# Substitutions in a minibinder against a TfoX N-terminal domain

The binder covered a largely hydrophobic patch of strands and loops, edged with positive charges, on a TfoX N-terminal domain-containing protein from Alphaproteobacteria.

Target sequence: MLDASFKDYVIDQLRDVGGAGARAMFGGFGIYKGGVMFGLIADDELYFKVDDSNRPDFEARKSKPFVYEGKGKPIAMSYWRVPDDVLEDTDQLRAWALKAHEVAFKKRTTPAAQPRRRFRATTRARR

Starting binder, 74 residues: MAILEKNFKEFKSYKEILKSIAKLSPKEIKAELKELKKKRKKVKPKSEKYDIYEVLIDFAKKVLMEKEKRKKKQ

Computed backbone of the complex, before any changes:
């Protein structure tokens, strides 16, 4: 039922990341490193975890987030499509994957590893 | 209580999960998040169940944030 051909390709392209793996989930796959999920595969497209620190990389390539298109406006998830040219270039893919992993790892904050709060300054959307 | 506790293997796609979450009110989503986080604490961090809860929690948070944003802009 679940086709693994694209997943196998993605994992091969991630071979230089070290410890990257996939697990079947929800009709697609979750992509992991060190027990931290930093990507997903849905409908044979690869998505990486995004926050403000790496979103510009995706926007510069005109990438889009994974969206739910219910009856209202689409709702954007925190996973954005990895551009084809990035996926096909193992050096770029490694760099983007490690950033996404860092983003995902931060979200799983270990209290002992938080020396200060985020400056939290006024850079968010509130004006 | 846990509408999202339905057999996780019955969701055939990430979009089915989002469809299920989107049917809930903000109050219901908050209750689901509380239960999901509680259940996540009880499973091993490197387990399939932990990752399932992580996805559900992440998706539910995004849907909740958007529903609350739309409410305030109305």
């Amino acid at each position: 039922m679940l086709d693994a051909s694209f997943k196998d390709y993605v994992i091969d392209q991630l071979r230089d990341v070290g410890g990257a793996g996939a697990r079947a989930m929800f009709g697609g796959f979750g992509i992991y490193k060190g027990g931290v999920m930093f990507g997903l595969i849905a409908d044979d497209e690869l998505y990486f975890k995004v926050d403000d620190s790496n979103r510009p990389d995706f926007e510069a390539r005109k990438s889009k987030p994974f969206v739910y298109e219910g009856k209202g406006k689409p709702i954007a998830m925190s996973y954005w499509r990895v551009p084809d040219d990035v996926l096909e270039d193992t050096d770029q893919l490694r760099a983007w994957a490690l950033k996404a992993h860092e983003v995902a790892f931060k979200k799983r904050t270990t209290p002992a590893a938080q020396p200060r709060r985020r400056f939290r300054a006024t850079t968010r959307a509130r004006r | 209580m846990a509408i999202l506790e339905k057999n996780f293997k019955e969701f055939k796609s990430y979009k089915e999960i989002l469809k299920s979450i989107a049917k809930l009110s903000p109050k219901e989503i908050k209750a689901e998040l509380k239960e999901l986080k509680k259940k996540r604490k009880k499973v091993k961090p490197k387990s399939e169940k932990y990752d399932i809860y992580e996805v559900l929690i992440d998706f539910a948070k995004k849907v909740l944030m958007e529903k609350e944003k739309r409410k305030k802009k109305q």

The binder's second helix and the preceding loop lay against target Phe26, Phe66 and Tyr68. Its fourth helix crossed target Met37, Ile75 and Met77 and presented acidic side chains to Arg23, Lys49, Lys107 and Arg108.

All structures, and all judgments of how binding changed, were computed rather than measured. Each trial modified the best design so far, the incumbent, and was compared with it. Substituted residues always belong to the binder.

## Trial 1: lysine in place of Phe8, glutamine of Lys19, arginine of Glu54, tyrosine of Phe59

This variant scored far below the starting design and could not be placed reliably on the target. Glu54 had paired with target Arg108, so arginine may have introduced repulsion. Tyrosine also added a hydroxyl where Phe59 had met target Phe66, Met77 and Tyr79.

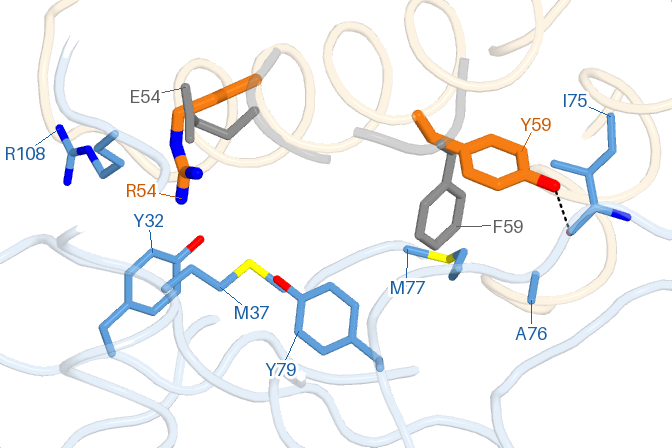
Tyrosine in place of Phe59 and arginine in place of Glu54 near target Met77 and Arg108, with old side chains gray, new ones orange and target residues blue. Only one of the repeated predictions is pictured each time, with dashes for its possible hydrogen bonds; only those that persist from model to model count as bonds in the text.

## Trial 2: tyrosine in place of Ser13, methionine of Tyr14, arginine of Leu18, phenylalanine of Ile52

The predicted loss was large, and no dependable complex emerged. Tyr14 and Leu18 had covered much of the target's hydrophobic patch. Arginine would plausibly be costly to bury among target Phe66, Tyr68 and Met77, although its effect was not isolated.

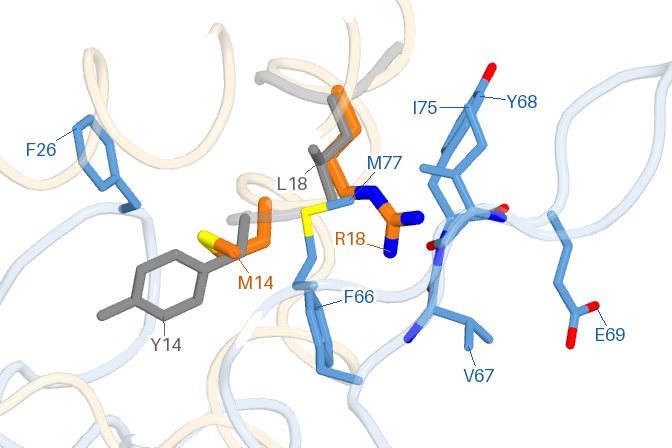
Methionine in place of Tyr14 and arginine in place of Leu18, overlaid on the earlier pose near target Phe26, Phe66 and Tyr68.

## Trial 3: tyrosine in place of both Asp51 and Asp58

The calculation strongly disfavored this pair and left its placement uncertain. Asp51 had formed salt bridges with target Arg23 and Arg108, and Asp58 with Lys49 and Lys107. Bulky, neutral rings probably could not replace those attractions.

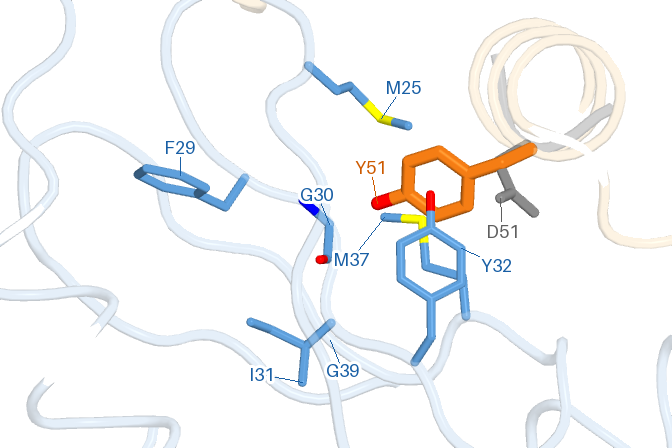
Tyrosine in place of Asp51, overlaid on the earlier pose near target Tyr32 and Met37.

## Trial 4: isoleucine in place of Lys19, aspartate of Glu54

Predicted binding was essentially unchanged, and the starting design stayed. Isoleucine still rested on target Tyr68, and the shorter acid still reached target Arg108, suggesting that both filled the old roles.

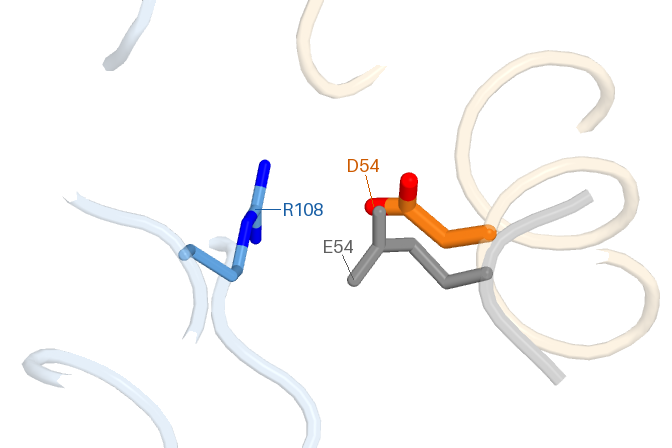
Aspartate in place of Glu54 beside target Arg108.

## Trial 5: phenylalanine in place of Tyr14, glutamine of Glu66

The modelled interaction got weaker. Without its hydroxyl, residue 14 lost a hydrogen bond to the backbone of target Phe29, while Gln66 gained one to that of target Lys73. Binder Asp51 also lost its salt bridge to target Arg23. Neither substitution could be blamed individually.

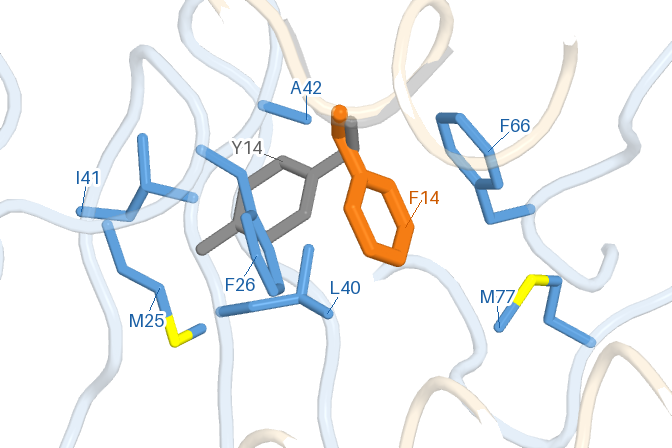
Phenylalanine in place of Tyr14 among target Phe26, Leu40 and Phe66.

## Trial 6: glutamate in place of Asp58, tryptophan of Arg70

A large predicted gain made this the incumbent. Glu58 kept the salt bridge to target Lys49 but exchanged Lys107 and Ser78 for hydrogen bonding and packing with Tyr79, plausibly through its longer reach. Trp70 lay against target Lys73 without arginine's hydrogen bond. Either substitution could have supplied the gain.

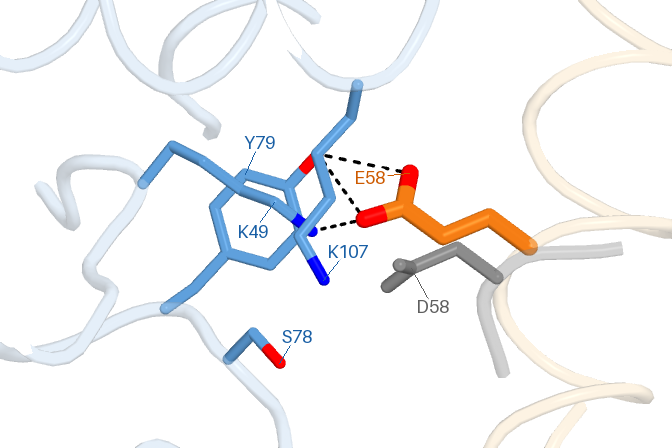
Glutamate in place of Asp58 near target Lys49, Ser78, Tyr79 and Lys107.

## Trial 7: phenylalanine in place of Tyr14, lysine of Ile52

This pair scored above the incumbent and was carried forward. Phe14 gave up hydrogen bonds to the backbone of target Phe29 and Gly30 but added contact with Met25 and Gly28. Lys52 touched target Met25 as well as Phe26, presumably through its hydrocarbon stem. Given trial 5, the value of Phe14 may depend on context, or Lys52 may have provided the benefit.

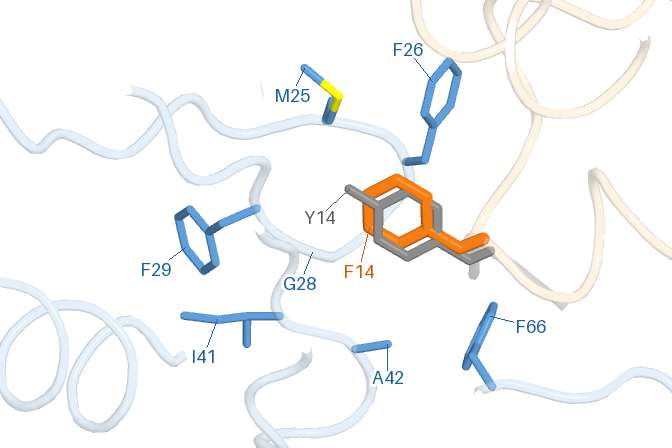
Phenylalanine in place of Tyr14 near target Met25, Phe26, Gly28 and Phe29.

## Trial 8: glycine in place of Lys46, glutamate of Lys62

The variant scored level with the incumbent and was not kept. Glu62 gained a salt bridge to target Lys49 and hydrogen bonds to Ser78, but binder residues 46 and 47 lost their backbone bonds to target Arg23. These effects may have cancelled.

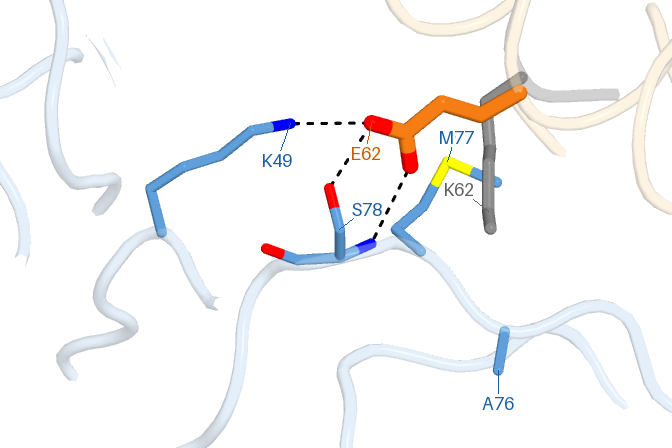
Glutamate in place of Lys62 near target Lys49, Met77 and Ser78.

## Trial 9: glutamate in place of Ser13, tryptophan of Glu48

The result was a much poorer predicted binder. Ser13 had shared a backbone hydrogen bond with target Phe26; glutamate lost it and brought a like charge near target Asp43. New packing between Trp48 and target Arg23 apparently did not compensate.

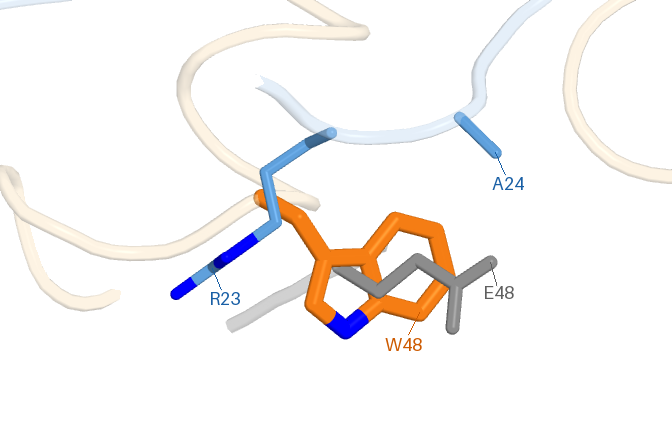
Tryptophan in place of Glu48 near target Arg23 and Ala24.

## Trial 10: threonine in place of Ser13, leucine of Lys52, tyrosine of Glu58, leucine of Phe59

The modelled interaction became far weaker. Both leucines preserved the earlier contacts, which points tentatively to the other substitutions: Thr13 lost the backbone bond to target Phe26, and Tyr58 gave up the salt bridge to target Lys49.

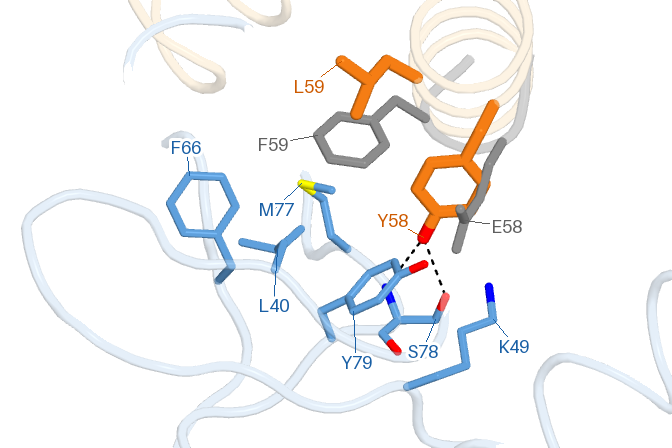
Tyrosine in place of Glu58 and leucine in place of Phe59 near target Lys49, Met77 and Tyr79.

## Trial 11: tyrosine in place of Phe11, arginine of Lys15, glycine of Leu18, glutamate of Asp51

This set scored far below the incumbent. Tyr11 and Glu51 retained their contacts, and Arg15 added a salt bridge to target Asp43. Glycine was the likeliest cause, since it removed leucine's packing against target Phe66, Tyr68 and Met77 and tends to destabilize helices.

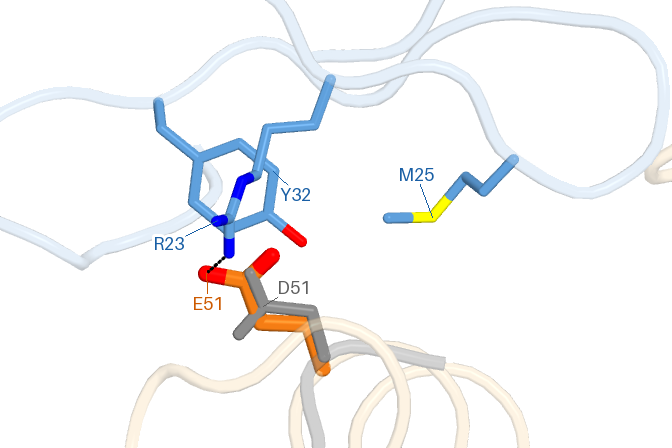
Glutamate in place of Asp51 near target Arg23 and Tyr32.

## Trial 12: isoleucine in place of Ser13, tryptophan of Lys19

A large predicted loss followed. Trp19 extended beyond target Tyr68 to Gly70 and Lys71, but Ile13 traded the backbone bond with target Phe26 for simple packing. A branched side chain may have distorted the binder's loop.

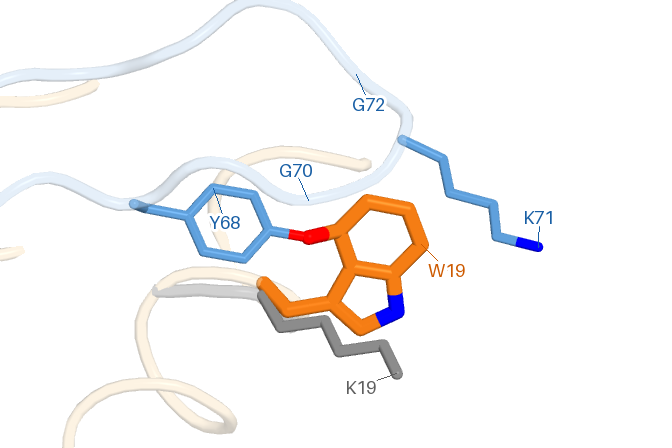
Tryptophan in place of Lys19 near target Tyr68, Gly70 and Lys71.

## Trial 13: phenylalanine in place of Ser13, valine of Trp70

The pair was heavily disfavored, with no trustworthy model of the complex. Phenylalanine might have crowded the loop beside target Phe26, while valine offered less surface than tryptophan for target Lys73.

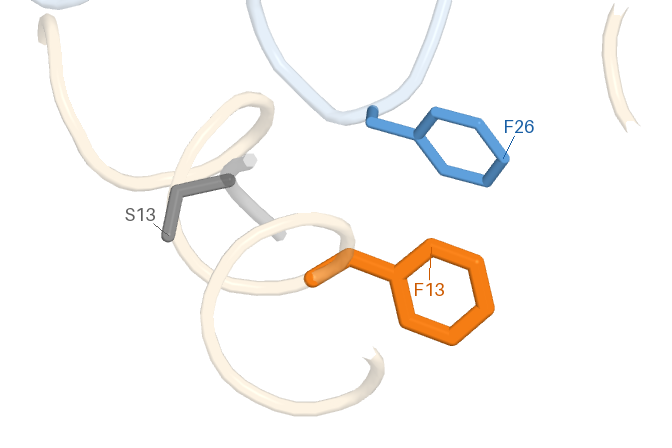
Phenylalanine in place of Ser13, overlaid on the earlier pose beside target Phe26.

## Trial 14: glutamine in place of Phe14, isoleucine of Ala22, aspartate of Glu58, leucine of Lys62

Predicted binding fell sharply, and the binder's position was unresolved. Glutamine put a polar amide where a ring had nestled among target Met25, Phe26 and Leu40, probably a poor match. Shortening Glu58 may also have cost contact with target Tyr79.

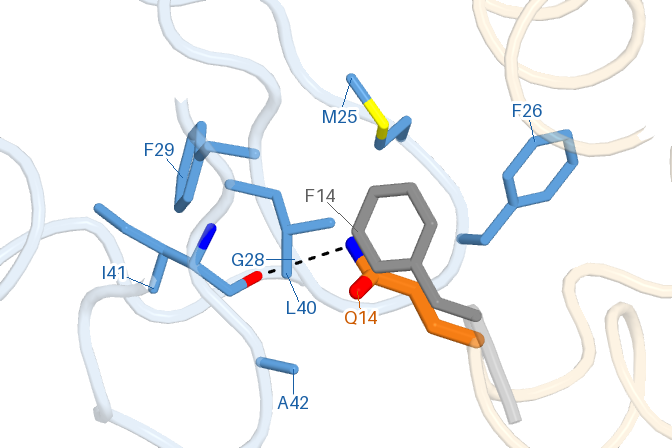
Glutamine in place of Phe14 near target Met25, Phe26 and Leu40.

## Trial 15: methionine in place of Ser13, serine of Phe14, isoleucine of Leu18, phenylalanine of Glu54

This was a far poorer predicted binder, without a reliable bound arrangement. Serine was presumably too small to fill the space of Phe14, and phenylalanine could not reproduce the salt bridge from Glu54 to target Arg108.

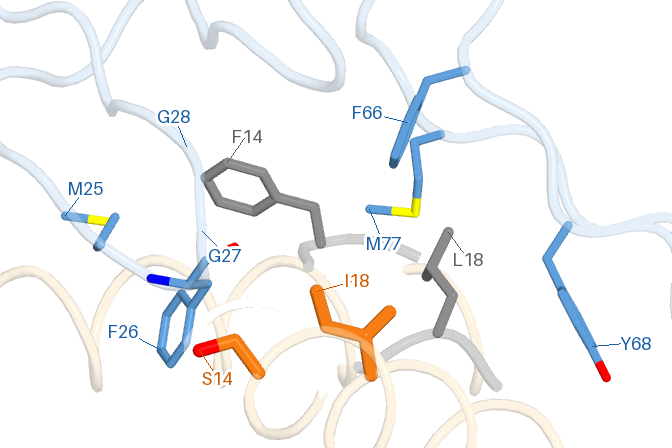
Serine in place of Phe14 and isoleucine in place of Leu18, overlaid on the earlier pose near target Phe26, Phe66 and Tyr68.

## Trial 16: valine in place of Phe11, methionine of Ser13, tyrosine of Lys15, aspartate of Ser47

The calculation strongly disfavored these substitutions. The binder shifted, with residue 15 moving from target Phe66 to Tyr68. Val11 and Met13 largely released target Phe26, and Asp47 lost the backbone bond to target Arg23, suggesting that several anchors loosened together.

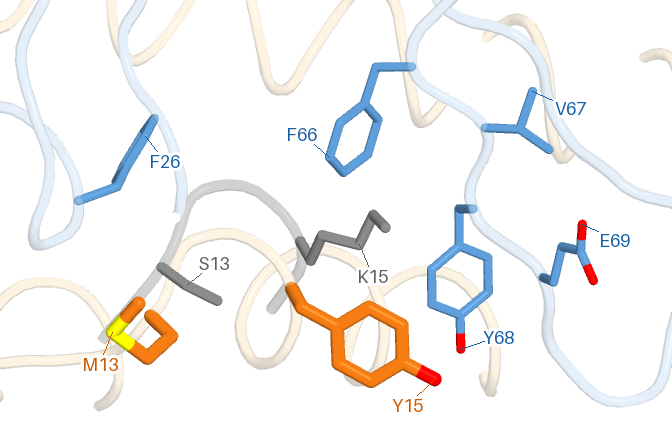
Tyrosine in place of Lys15 and methionine in place of Ser13 near target Phe26, Phe66 and Tyr68.

## Trial 17: isoleucine in place of Lys15, phenylalanine of Ile17, glutamine of Ser47, leucine of Asp51

The predicted loss was large. Ile15 and Phe17 maintained packing on target Phe66 and Phe26, respectively, while Gln47 and Leu51 gave up polar bonds to target Arg23. Other contacts were both gained and lost, leaving no clear cause.

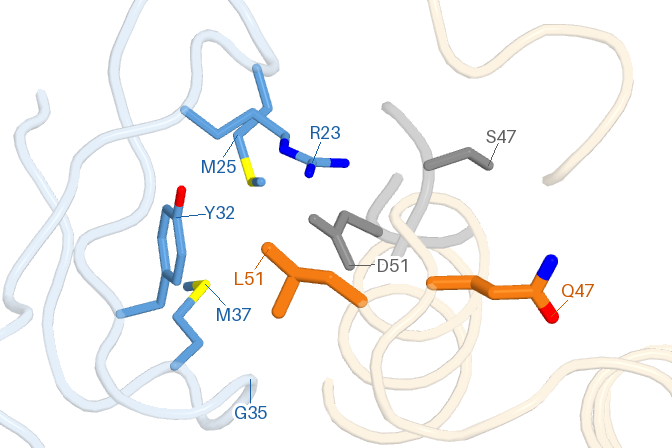
Leucine in place of Asp51 and glutamine in place of Ser47 near target Arg23, Tyr32 and Met37.

## Trial 18: tryptophan in place of Ser13, tyrosine of Glu54

The modelled interaction got much weaker. Trp13 preserved the backbone bond to target Phe26, whereas Tyr54 exchanged the salt bridge with target Arg108 for packing on Met37. The missing charge, the added bulk in the loop, or both could have been responsible.

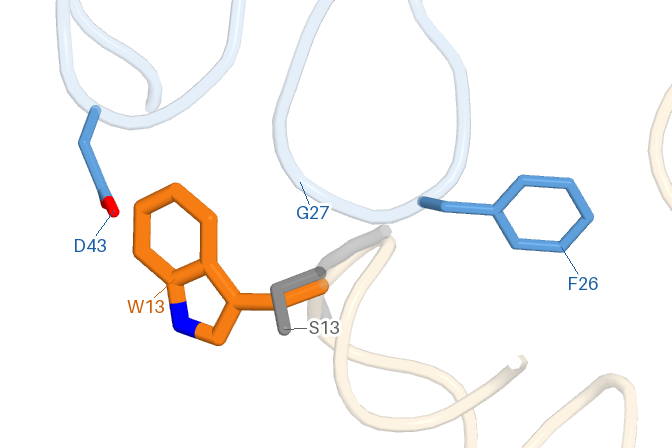
Tryptophan in place of Ser13 near target Phe26, Gly27 and Asp43.

## Trial 19: leucine in place of Asp51, glutamate of Lys62, glutamine of Glu66, alanine of Lys72

This combination was favored by the calculation and became the incumbent. Glu62 again engaged target Lys49 and Ser78, and Gln66 gained a hydrogen bond to the backbone of target Ala76. Leu51 lost the salt bridge to target Arg23 but still lay against it and Tyr32. Residue 72 made no lasting contact before or after.

The new polar bonds plausibly helped. However, Leu51, Glu62 and Gln66 had each appeared in a discarded variant, so the accompanying substitutions evidently mattered.

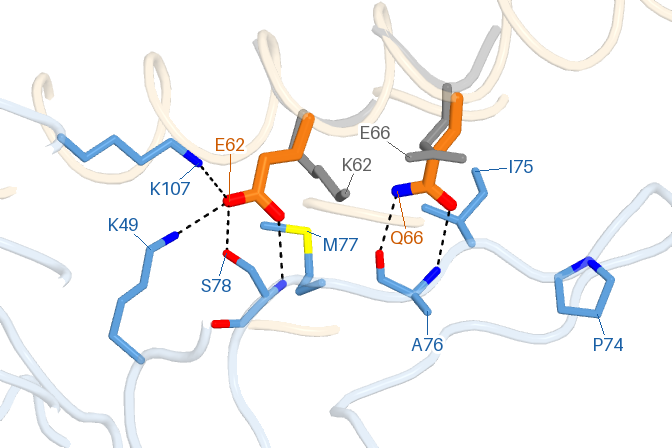
Glutamate in place of Lys62 and glutamine in place of Glu66 near target Lys49, Ala76 and Ser78.

## The final design

The best design came from trial 19, retained the substitutions of trials 6 and 7, and was a far better predicted binder than the start, with a confidently modelled interface.

Final sequence: MAILEKNFKEFKSFKEILKSIAKLSPKEIKAELKELKKKRKKVKPKSEKYLKYEVLIEFAKEVLMQKEKWKAKQ

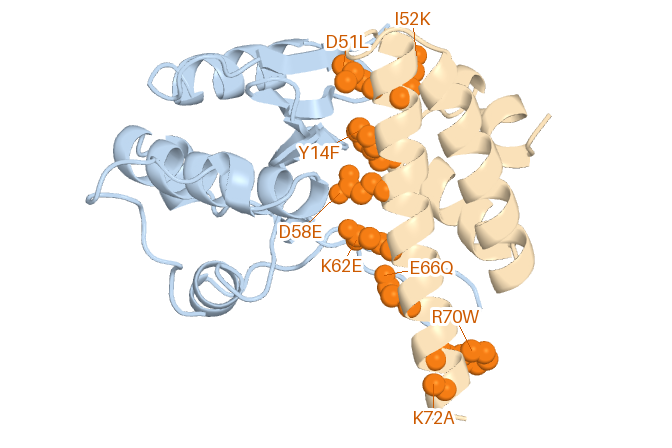
The final complex, with the target pale blue, the binder pale orange and side chains that differ from the start as orange spheres.

## What this target wants from a binder

The predictions favor a hydrophobic center, with an aromatic ring at binder position 14 against target Met25, Phe26 and Leu40, and leucine at 18 against target Phe66, Tyr68 and Met77. Around it, they favor an acid at 54 for target Arg108 and glutamates at 58 and 62 for target Lys49. Binder Lys52, Gln66 and Trp70 belonged to favored combinations, while position 51 could do without its charge.

They argue against small or polar residues at 14 and 18, aromatic residues at 54 and 58, and replacing Ser13, whose backbone bonded to target Phe26. Every variant lacking that serine scored far lower. Because no substitution was tried alone, these preferences remain inferences from combinations.